# Shaping a nanobody against a discoidin domain-containing protein

The target is a discoidin domain-containing protein from *Streptomyces*.

Target sequence: MHRPGLLQLPVGWGARTQTLTLGGSTDGTTFTTLKSSAAHTFDPSTRNTVTLTFPAATQRYFRVTITANSGWPAGQVSEFQIWTS

Starting nanobody, numbered sequentially along the chain: EVQLVESGGGLVQPGGSLRLSCAASGRTSSINYMAWYRQAPGKGRELVAGITSGGSTNYADSVKGRFTISRDNAKNTLYLQMNSLRPEDTAVYYCVALTMPITRGNPNEIIIRQYWGQGTLVTVSS

Co-folded model of the target and the binder:
């Protein structure tokens, strides 16, 4: 079973590509990779939203690790959501 | 450092309505996404509805058109208006918040923490 999580930037921002990994944890110190590192484009045409799907599991913590951003010299995320399918 | 307390659960007949509330306290400025989950007897927890800090909502298919999630950011309170209740809506309902703290550290590593309330029981029975 898989569950969609959404990463978002503000709708009015210009497009950028961020290389990122999603991790999850139950204790806040030991993280398991939920989505391996990949480039993701945040684009106003899709409301600056990136959808990640990951196996359904109880997580108390998520970690977004960003190694590249074409639009700013640091990682950027403004919203994280968990949706129903 | 965020505490969530649900209220408003109870016994109601099929077709009835209830309004759930969730009061958040503590470091509430870091709260980003809020949601309602539920757990029916003998079943796992399922997402019912979620709402972003900007007010965008999502709903499970089983509750669309019957349930409305809302939040009052000034009061740090999350609501779930439940209409046209059915016996299958019987569950413990949990308030959930995701924090995305303004970091004291590395903007390239964003830690999102999930907080849960203790739940409020909703029983729909004739």
């Amino acid at each position: 079973m898989h569950r969609p999580g959404l990463l978002q930037l503000p709708v009015g921002w210009g497009a950028r590509t961020q290389t990122l990994t999603l991790g999850g944890s139950t204790d806040g110190t030991t993280f398991t990779t939920l989505k391996s590192s990949a480039a993701h484009t945040f684009d106003p045409s899709t409301r600056n939203t990136v959808t990640l799907t990951f196996p359904a599991a109880t997580q108390r913590y998520f970690r977004v690790t960003i190694t590249a951003n074409s639009g700013w010299p640091a990682g950027q995320v403004s919203e994280f959501q968990i949706w129903t399918s | 450092e965020v505490q969530l307390v649900e209220s408003g659960g109870g016994l109601v007949q099929p077709g009835g309505s209830l309004r759930l509330s969730c009061a958040a306290s503590g470091r509430t400025s870091s709260i980003n996404y809020m949601a309602w989950y539920r757990q029916a007897p003998g079943k796992g927890r399922e997402l019912v509805a979620g709402i972003t800090s900007g007010g965008s909502t999502n709903y499970a298919d089983s509750v669309k058109g019957r349930f409305t999630i809302s939040r009052d950011n000034a009061k740090n309170t999350l609501y779930l208006q439940m209409n046209s209740l059915r016996p299958e809506d019987t569950a413990v309902y949990y308030c959930v918040a995701l924090t995305m703290p303004i970091t004291r550290g590395n903007p390239n590593e964003i830690i999102i923490r999930q907080y849960w309330g203790q739940g409020t029981l909703v029983t729909v029975s004739s």

All structures and binding effects here are computed estimates that experiments would need to confirm.

## The CDR loops along the target's strands

Round 1 introduces M100I and R104P in the binder's CDR3, and predicted binding improves. M100 lies across target V77 through F80, while the shorter I100 touches only target E79. Position 104 makes no lasting contact either way. The contacts don't explain the gain, though proline may stiffen the loop. This design becomes the parent, on which further changes are made.

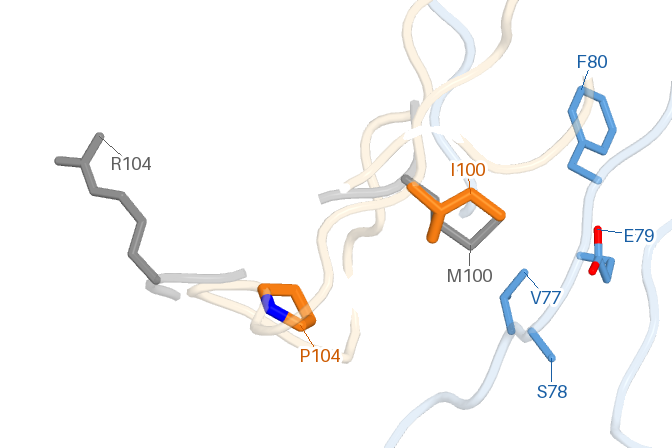
M100I and R104P with target V77 to F80, showing old side chains in gray, new ones in orange and target residues in blue. These views use one predicted model apiece and draw its polar contacts as dashes; the text goes by what most predictions agree on, which may be fewer bonds.

Binding-wise, round 2's N32F and N108F variant is predicted to be severely impaired. In the parent, these asparagines hydrogen-bond to the backbones of target S78 and G75, respectively. Phenylalanine side chains cannot make those bonds, which may be why the variant has no reliable placement on the target.

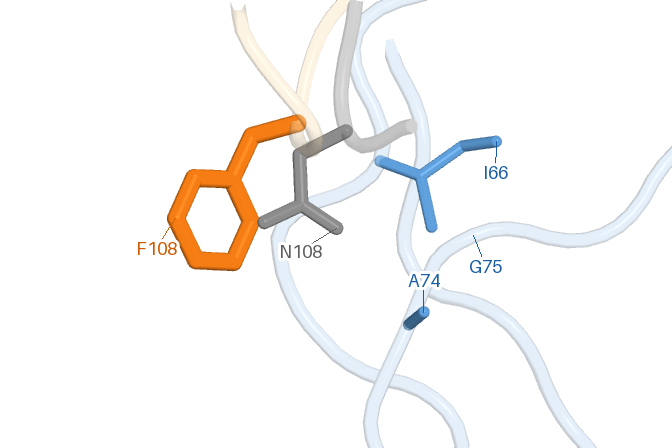
N108F with target I66, A74 and G75.

The N58W and N108I variant of round 3 shows much poorer predicted binding. W58 keeps contact with target W83 and reaches neighboring T84. I108 retains the backbone pairing with target I66 but loses the bond to target G75. Binder P107 bonds to that glycine instead, apparently without making up the difference.

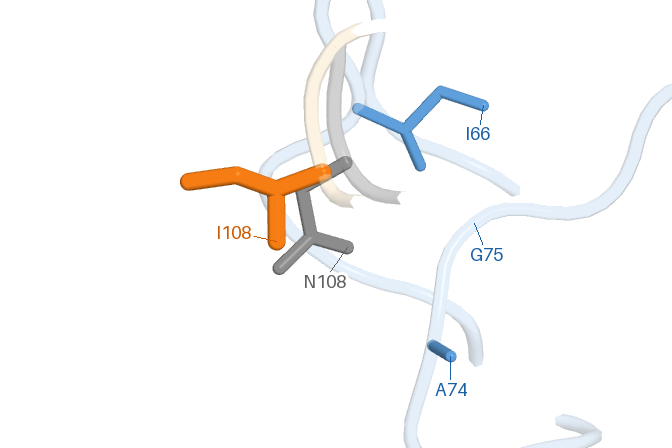
N108I with target I66, A74 and G75.

With N108E and R113I in round 4, modelled binding weakens. E108 also loses the bond to target G75. I113 removes a positive charge near target R60 and still rests against target Y61, but no longer hydrogen-bonds to it. The lost bonds may outweigh any relief from repulsion.

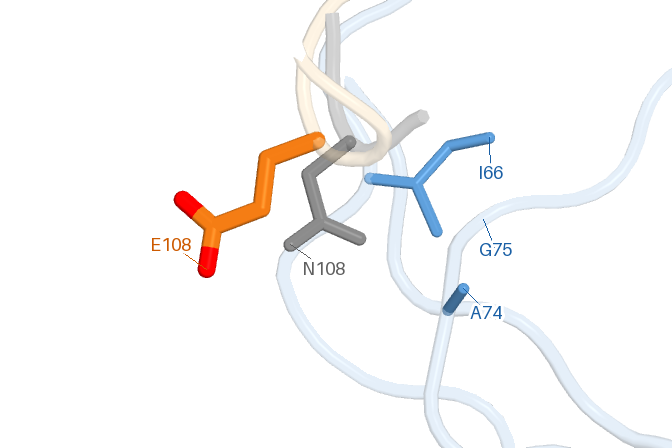
N108E with target I66, A74 and G75.

In round 5, the N32F and N58L variant is heavily impaired in predicted binding. Both changes replace a polar amide with a hydrophobic group, where the parent meets target S78 and E79 (position 32) and target W83 (position 58). No dependable pose emerges, and N32F is the change shared with round 2.

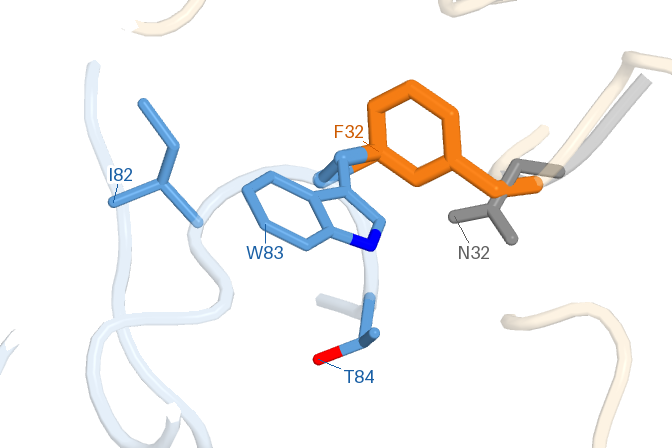
N32F with target I82, W83 and T84, the old binder overlaid on the new pose.

## Around target F80 to T84

Round 6's Y33I and N108S variant shows poorer computed binding. Y33, in CDR1, lies against target Q81 and I82 and hydrogen-bonds to the latter's backbone. I33 loses that bond and touches target E79, Q81 and W83. S108 gives up the bond to target G75, so either change could be responsible.

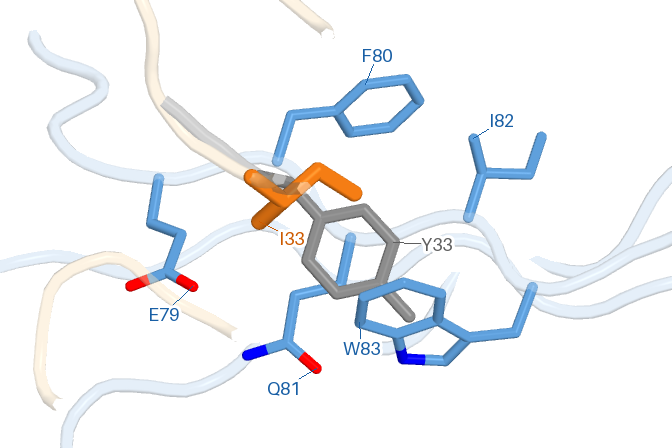
Y33I with target E79 to W83.

With N58D and R113T in round 7, predicted binding holds about steady. D58 adds hydrogen bonds to target T84, while T113 sheds both the repulsion from target R60 and the hydrogen bond to target Y61. Gains and losses may cancel, or each may matter little. Neither change is kept.

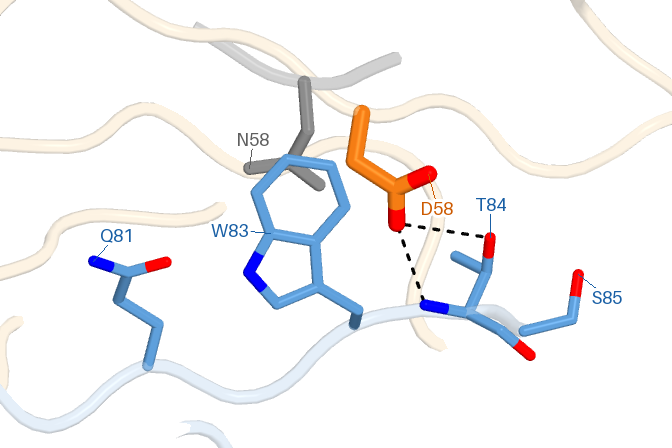
N58D with target Q81, W83, T84 and S85.

For binding, round 8's N32F and L98F variant is expected to be badly impaired. The parent's L98 nestles against target F80 and I82, where a ring would need more room. As with every N32F variant so far, the pose is too uncertain to read new contacts from.

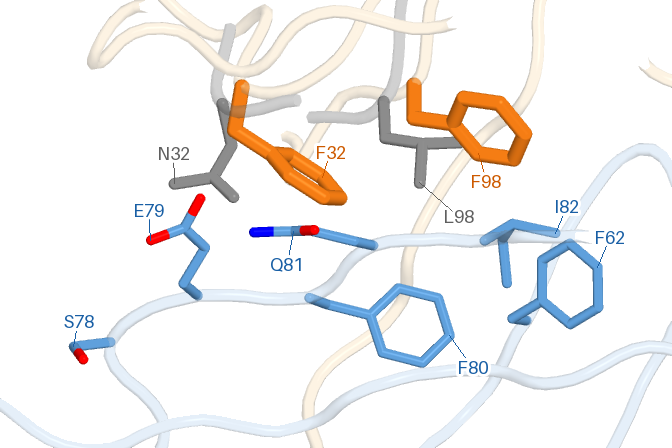
N32F and L98F with target F62 and S78 to I82.

The Y33V and L98V variant of round 9 shows weaker predicted binding. V33 behaves like I33, touching target E79, Q81 and W83 without bonding to target I82. The shorter V98 only grazes target F80 and I82. Both changes plausibly loosen the hold on this strand.

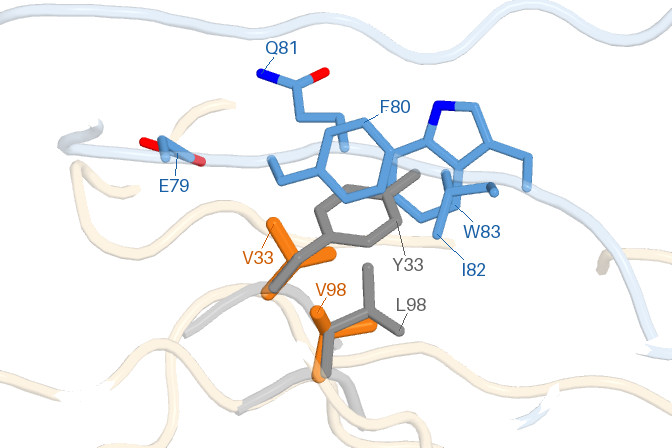
Y33V and L98V with target E79 to W83.

## CDR3 and the surface around target F62

With L98F and I111M in round 10, computed binding weakens. F98 keeps the leucine's contacts and adds target F62, while M111 extends from target R63 to target F31 and Y61. These broader contacts don't explain the decline, but they show that touching more of the target need not help.

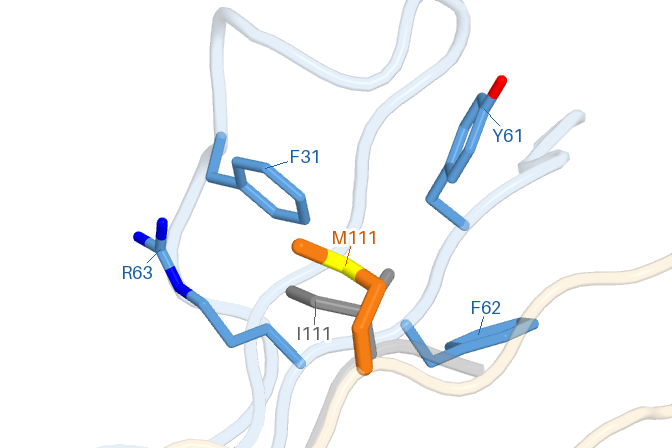
I111M with target F31, Y61, F62 and R63.

Binding-wise, round 11's Y33D and I111R variant is predicted to be greatly impaired. D33 loses the bond to target I82 and puts a negative charge beside target E79. R111 abandons the isoleucine's contact with target R63 and just brushes target F62. Like-charge repulsion could be at work in both places.

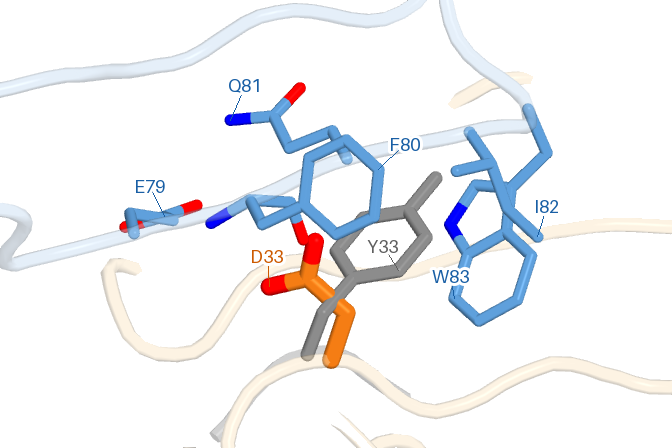
Y33D with target E79 to W83.

Round 12's N58M and E109W variant shows far poorer modelled binding. In the parent, N58 touches target W83, and the acidic E109 lies against the basic target R63. A bulky, neutral tryptophan would forfeit that charge match, but without a trustworthy pose the cause stays open.

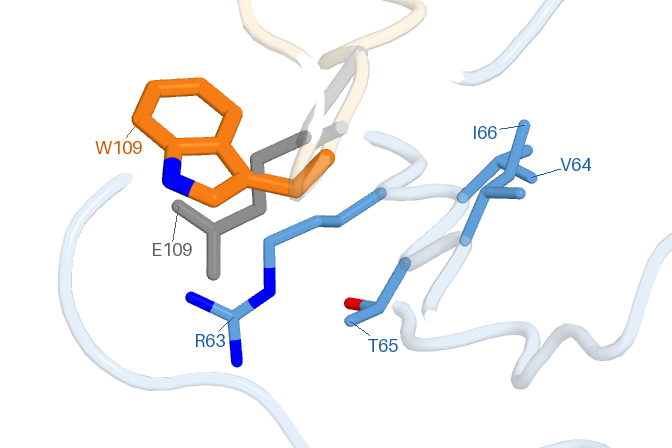
E109W with target R63 to I66.

With G54A and I100M in round 13, predicted binding is essentially level. A54 gains a backbone hydrogen bond to target E79, and the restored methionine again reaches target V77 and F80. This hints that round 1's gain owes something to R104P, although G54A clouds the comparison. The parent stays.

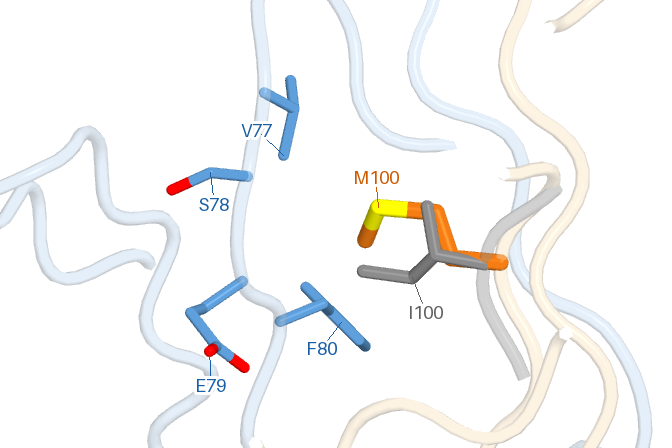
I100M with target V77 to F80.

In round 14, the I100W and I111Y variant is sharply impaired in computed binding. W100 spreads from target E79 to target V77 and S78, and Y111 touches target F31 as well as R63. The contacts offer no clear cause, though large rings may fit these sites poorly.

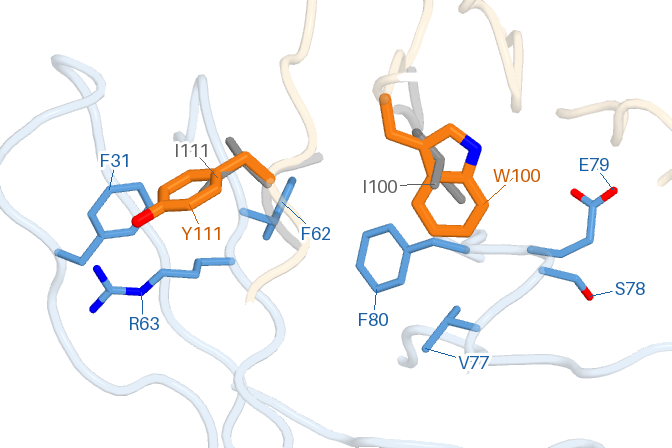
I100W and I111Y with target F31, F62, R63 and V77 to F80.

The I110L and I112V variant of round 15 shows much weaker predicted binding. Both positions keep their backbone pairing, with target V64 and F62 respectively, and L110 adds contact with target V77. V112 still touches target F80 but loses its side-chain contact with target F62. That lost packing, or the altered branching at 110, may make these conservative changes costly.

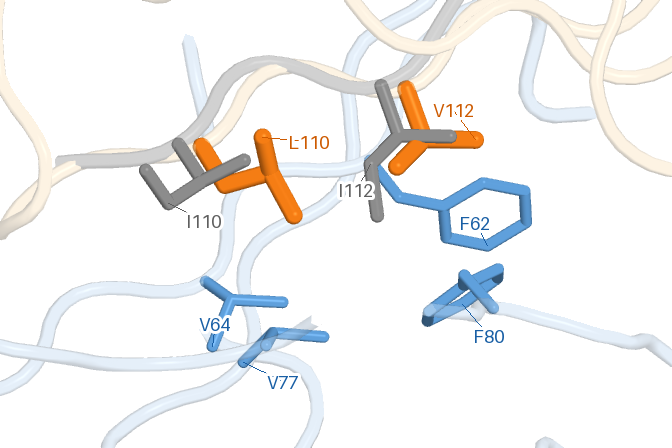
I110L and I112V with target F62, V64, V77 and F80.

## Polar contacts across the three loops

With G54L and L98D in round 16, modelled binding weakens. L54 finds no stable partner. D98 trades hydrophobic contact with target F80 and I82 for a bond to the latter's backbone, while binder N32 and Y33 lose their bonds to the target backbone. Placing a charge against this nonpolar patch is probably unfavorable.

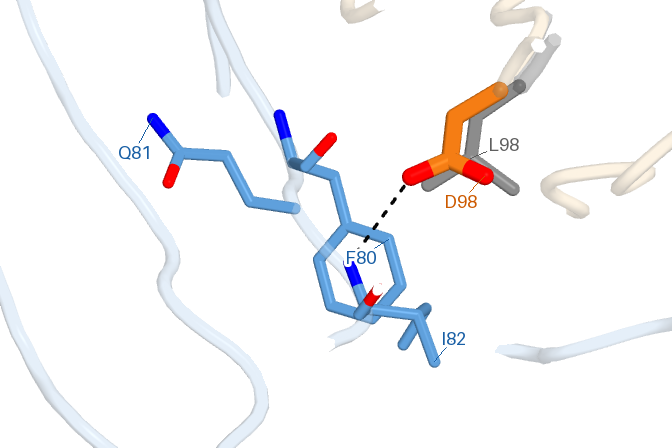
L98D with target F80, Q81 and I82.

For binding, round 17's N108S and R113K variant is predicted to be impaired. K113 reproduces the arginine's contacts with target Y61 and its proximity to target R60. S108 again loses the bond to target G75, making it the likelier cause, though it is not tested alone.

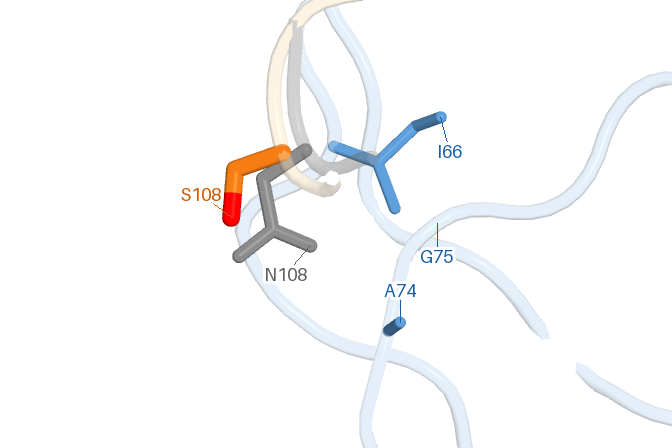
N108S with target I66, A74 and G75.

Round 18's N32R and G54T variant shows better predicted binding. R32 preserves the hydrogen bond to the backbone of target S78 and adds a salt bridge to target E79, which binder Y33 and T52 now also contact. T54 has no persistent contact, so the charge pairing is the more plausible explanation. Both changes pass into the new parent.

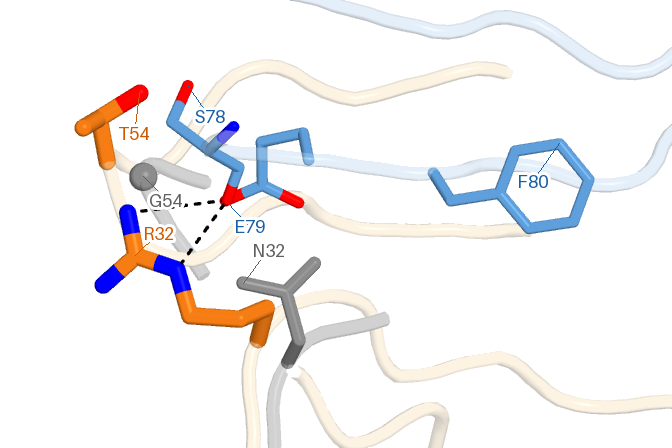
N32R and G54T with target S78, E79 and F80.

With S53L and I112Y in round 19, computed binding falls steeply. L53 lacks the hydroxyl that bonds to target E79, and binder R32, Y33 and I100 also lose interactions with that glutamate. Y112 keeps its backbone pairing but, like V112, stops resting against target F62. Either disruption could contribute.

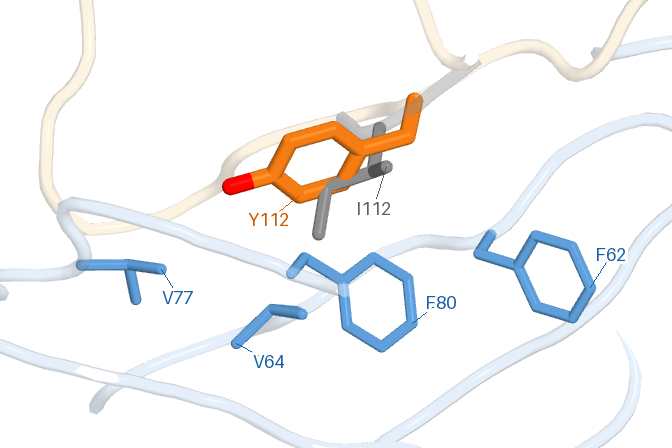
I112Y with target F62, V64, V77 and F80.

## The whole interface

The best design comes from round 18 and carries N32R, G54T, M100I and R104P. It is predicted to bind far better than the starting nanobody, with a confidently modelled interface.

Final sequence: EVQLVESGGGLVQPGGSLRLSCAASGRTSSIRYMAWYRQAPGKGRELVAGITSTGSTNYADSVKGRFTISRDNAKNTLYLQMNSLRPEDTAVYYCVALTIPITPGNPNEIIIRQYWGQGTLVTVSS

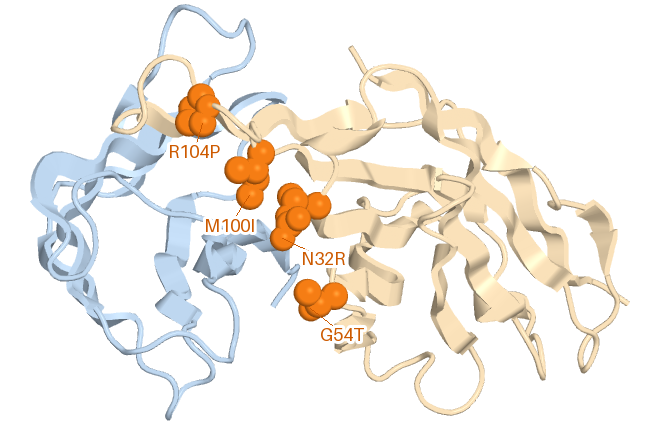
The final complex, with the target pale blue, the binder pale orange and side chains that differ from the start as orange spheres.

The predictions favor a CDR3 that runs alongside the target like an extra strand, with binder positions 108, 110, 112 and 114 pairing backbones with target I66, V64, F62 and R60. They favor asparagine at 108 to reach target G75, and medium-sized aliphatic side chains at 98 and 110 to 112, with binder L98 and I112 covering the hydrophobic patch of target F62, F80 and I82.

Around target E79, they favor a positive charge and hydrogen-bond donors, supplied by binder R32 and S53, with tyrosine kept at 33 against target Q81. Binder positions 58 and 113 appear to tolerate small polar replacements, and 100 accepts isoleucine or methionine.

Since every change comes paired with another, these preferences remain inferences. Still, the predictions argue against phenylalanine at binder position 32, new aromatic bulk in CDR3, like charges beside target E79 or R63, and trading a well-placed hydrogen bond for more hydrophobic surface.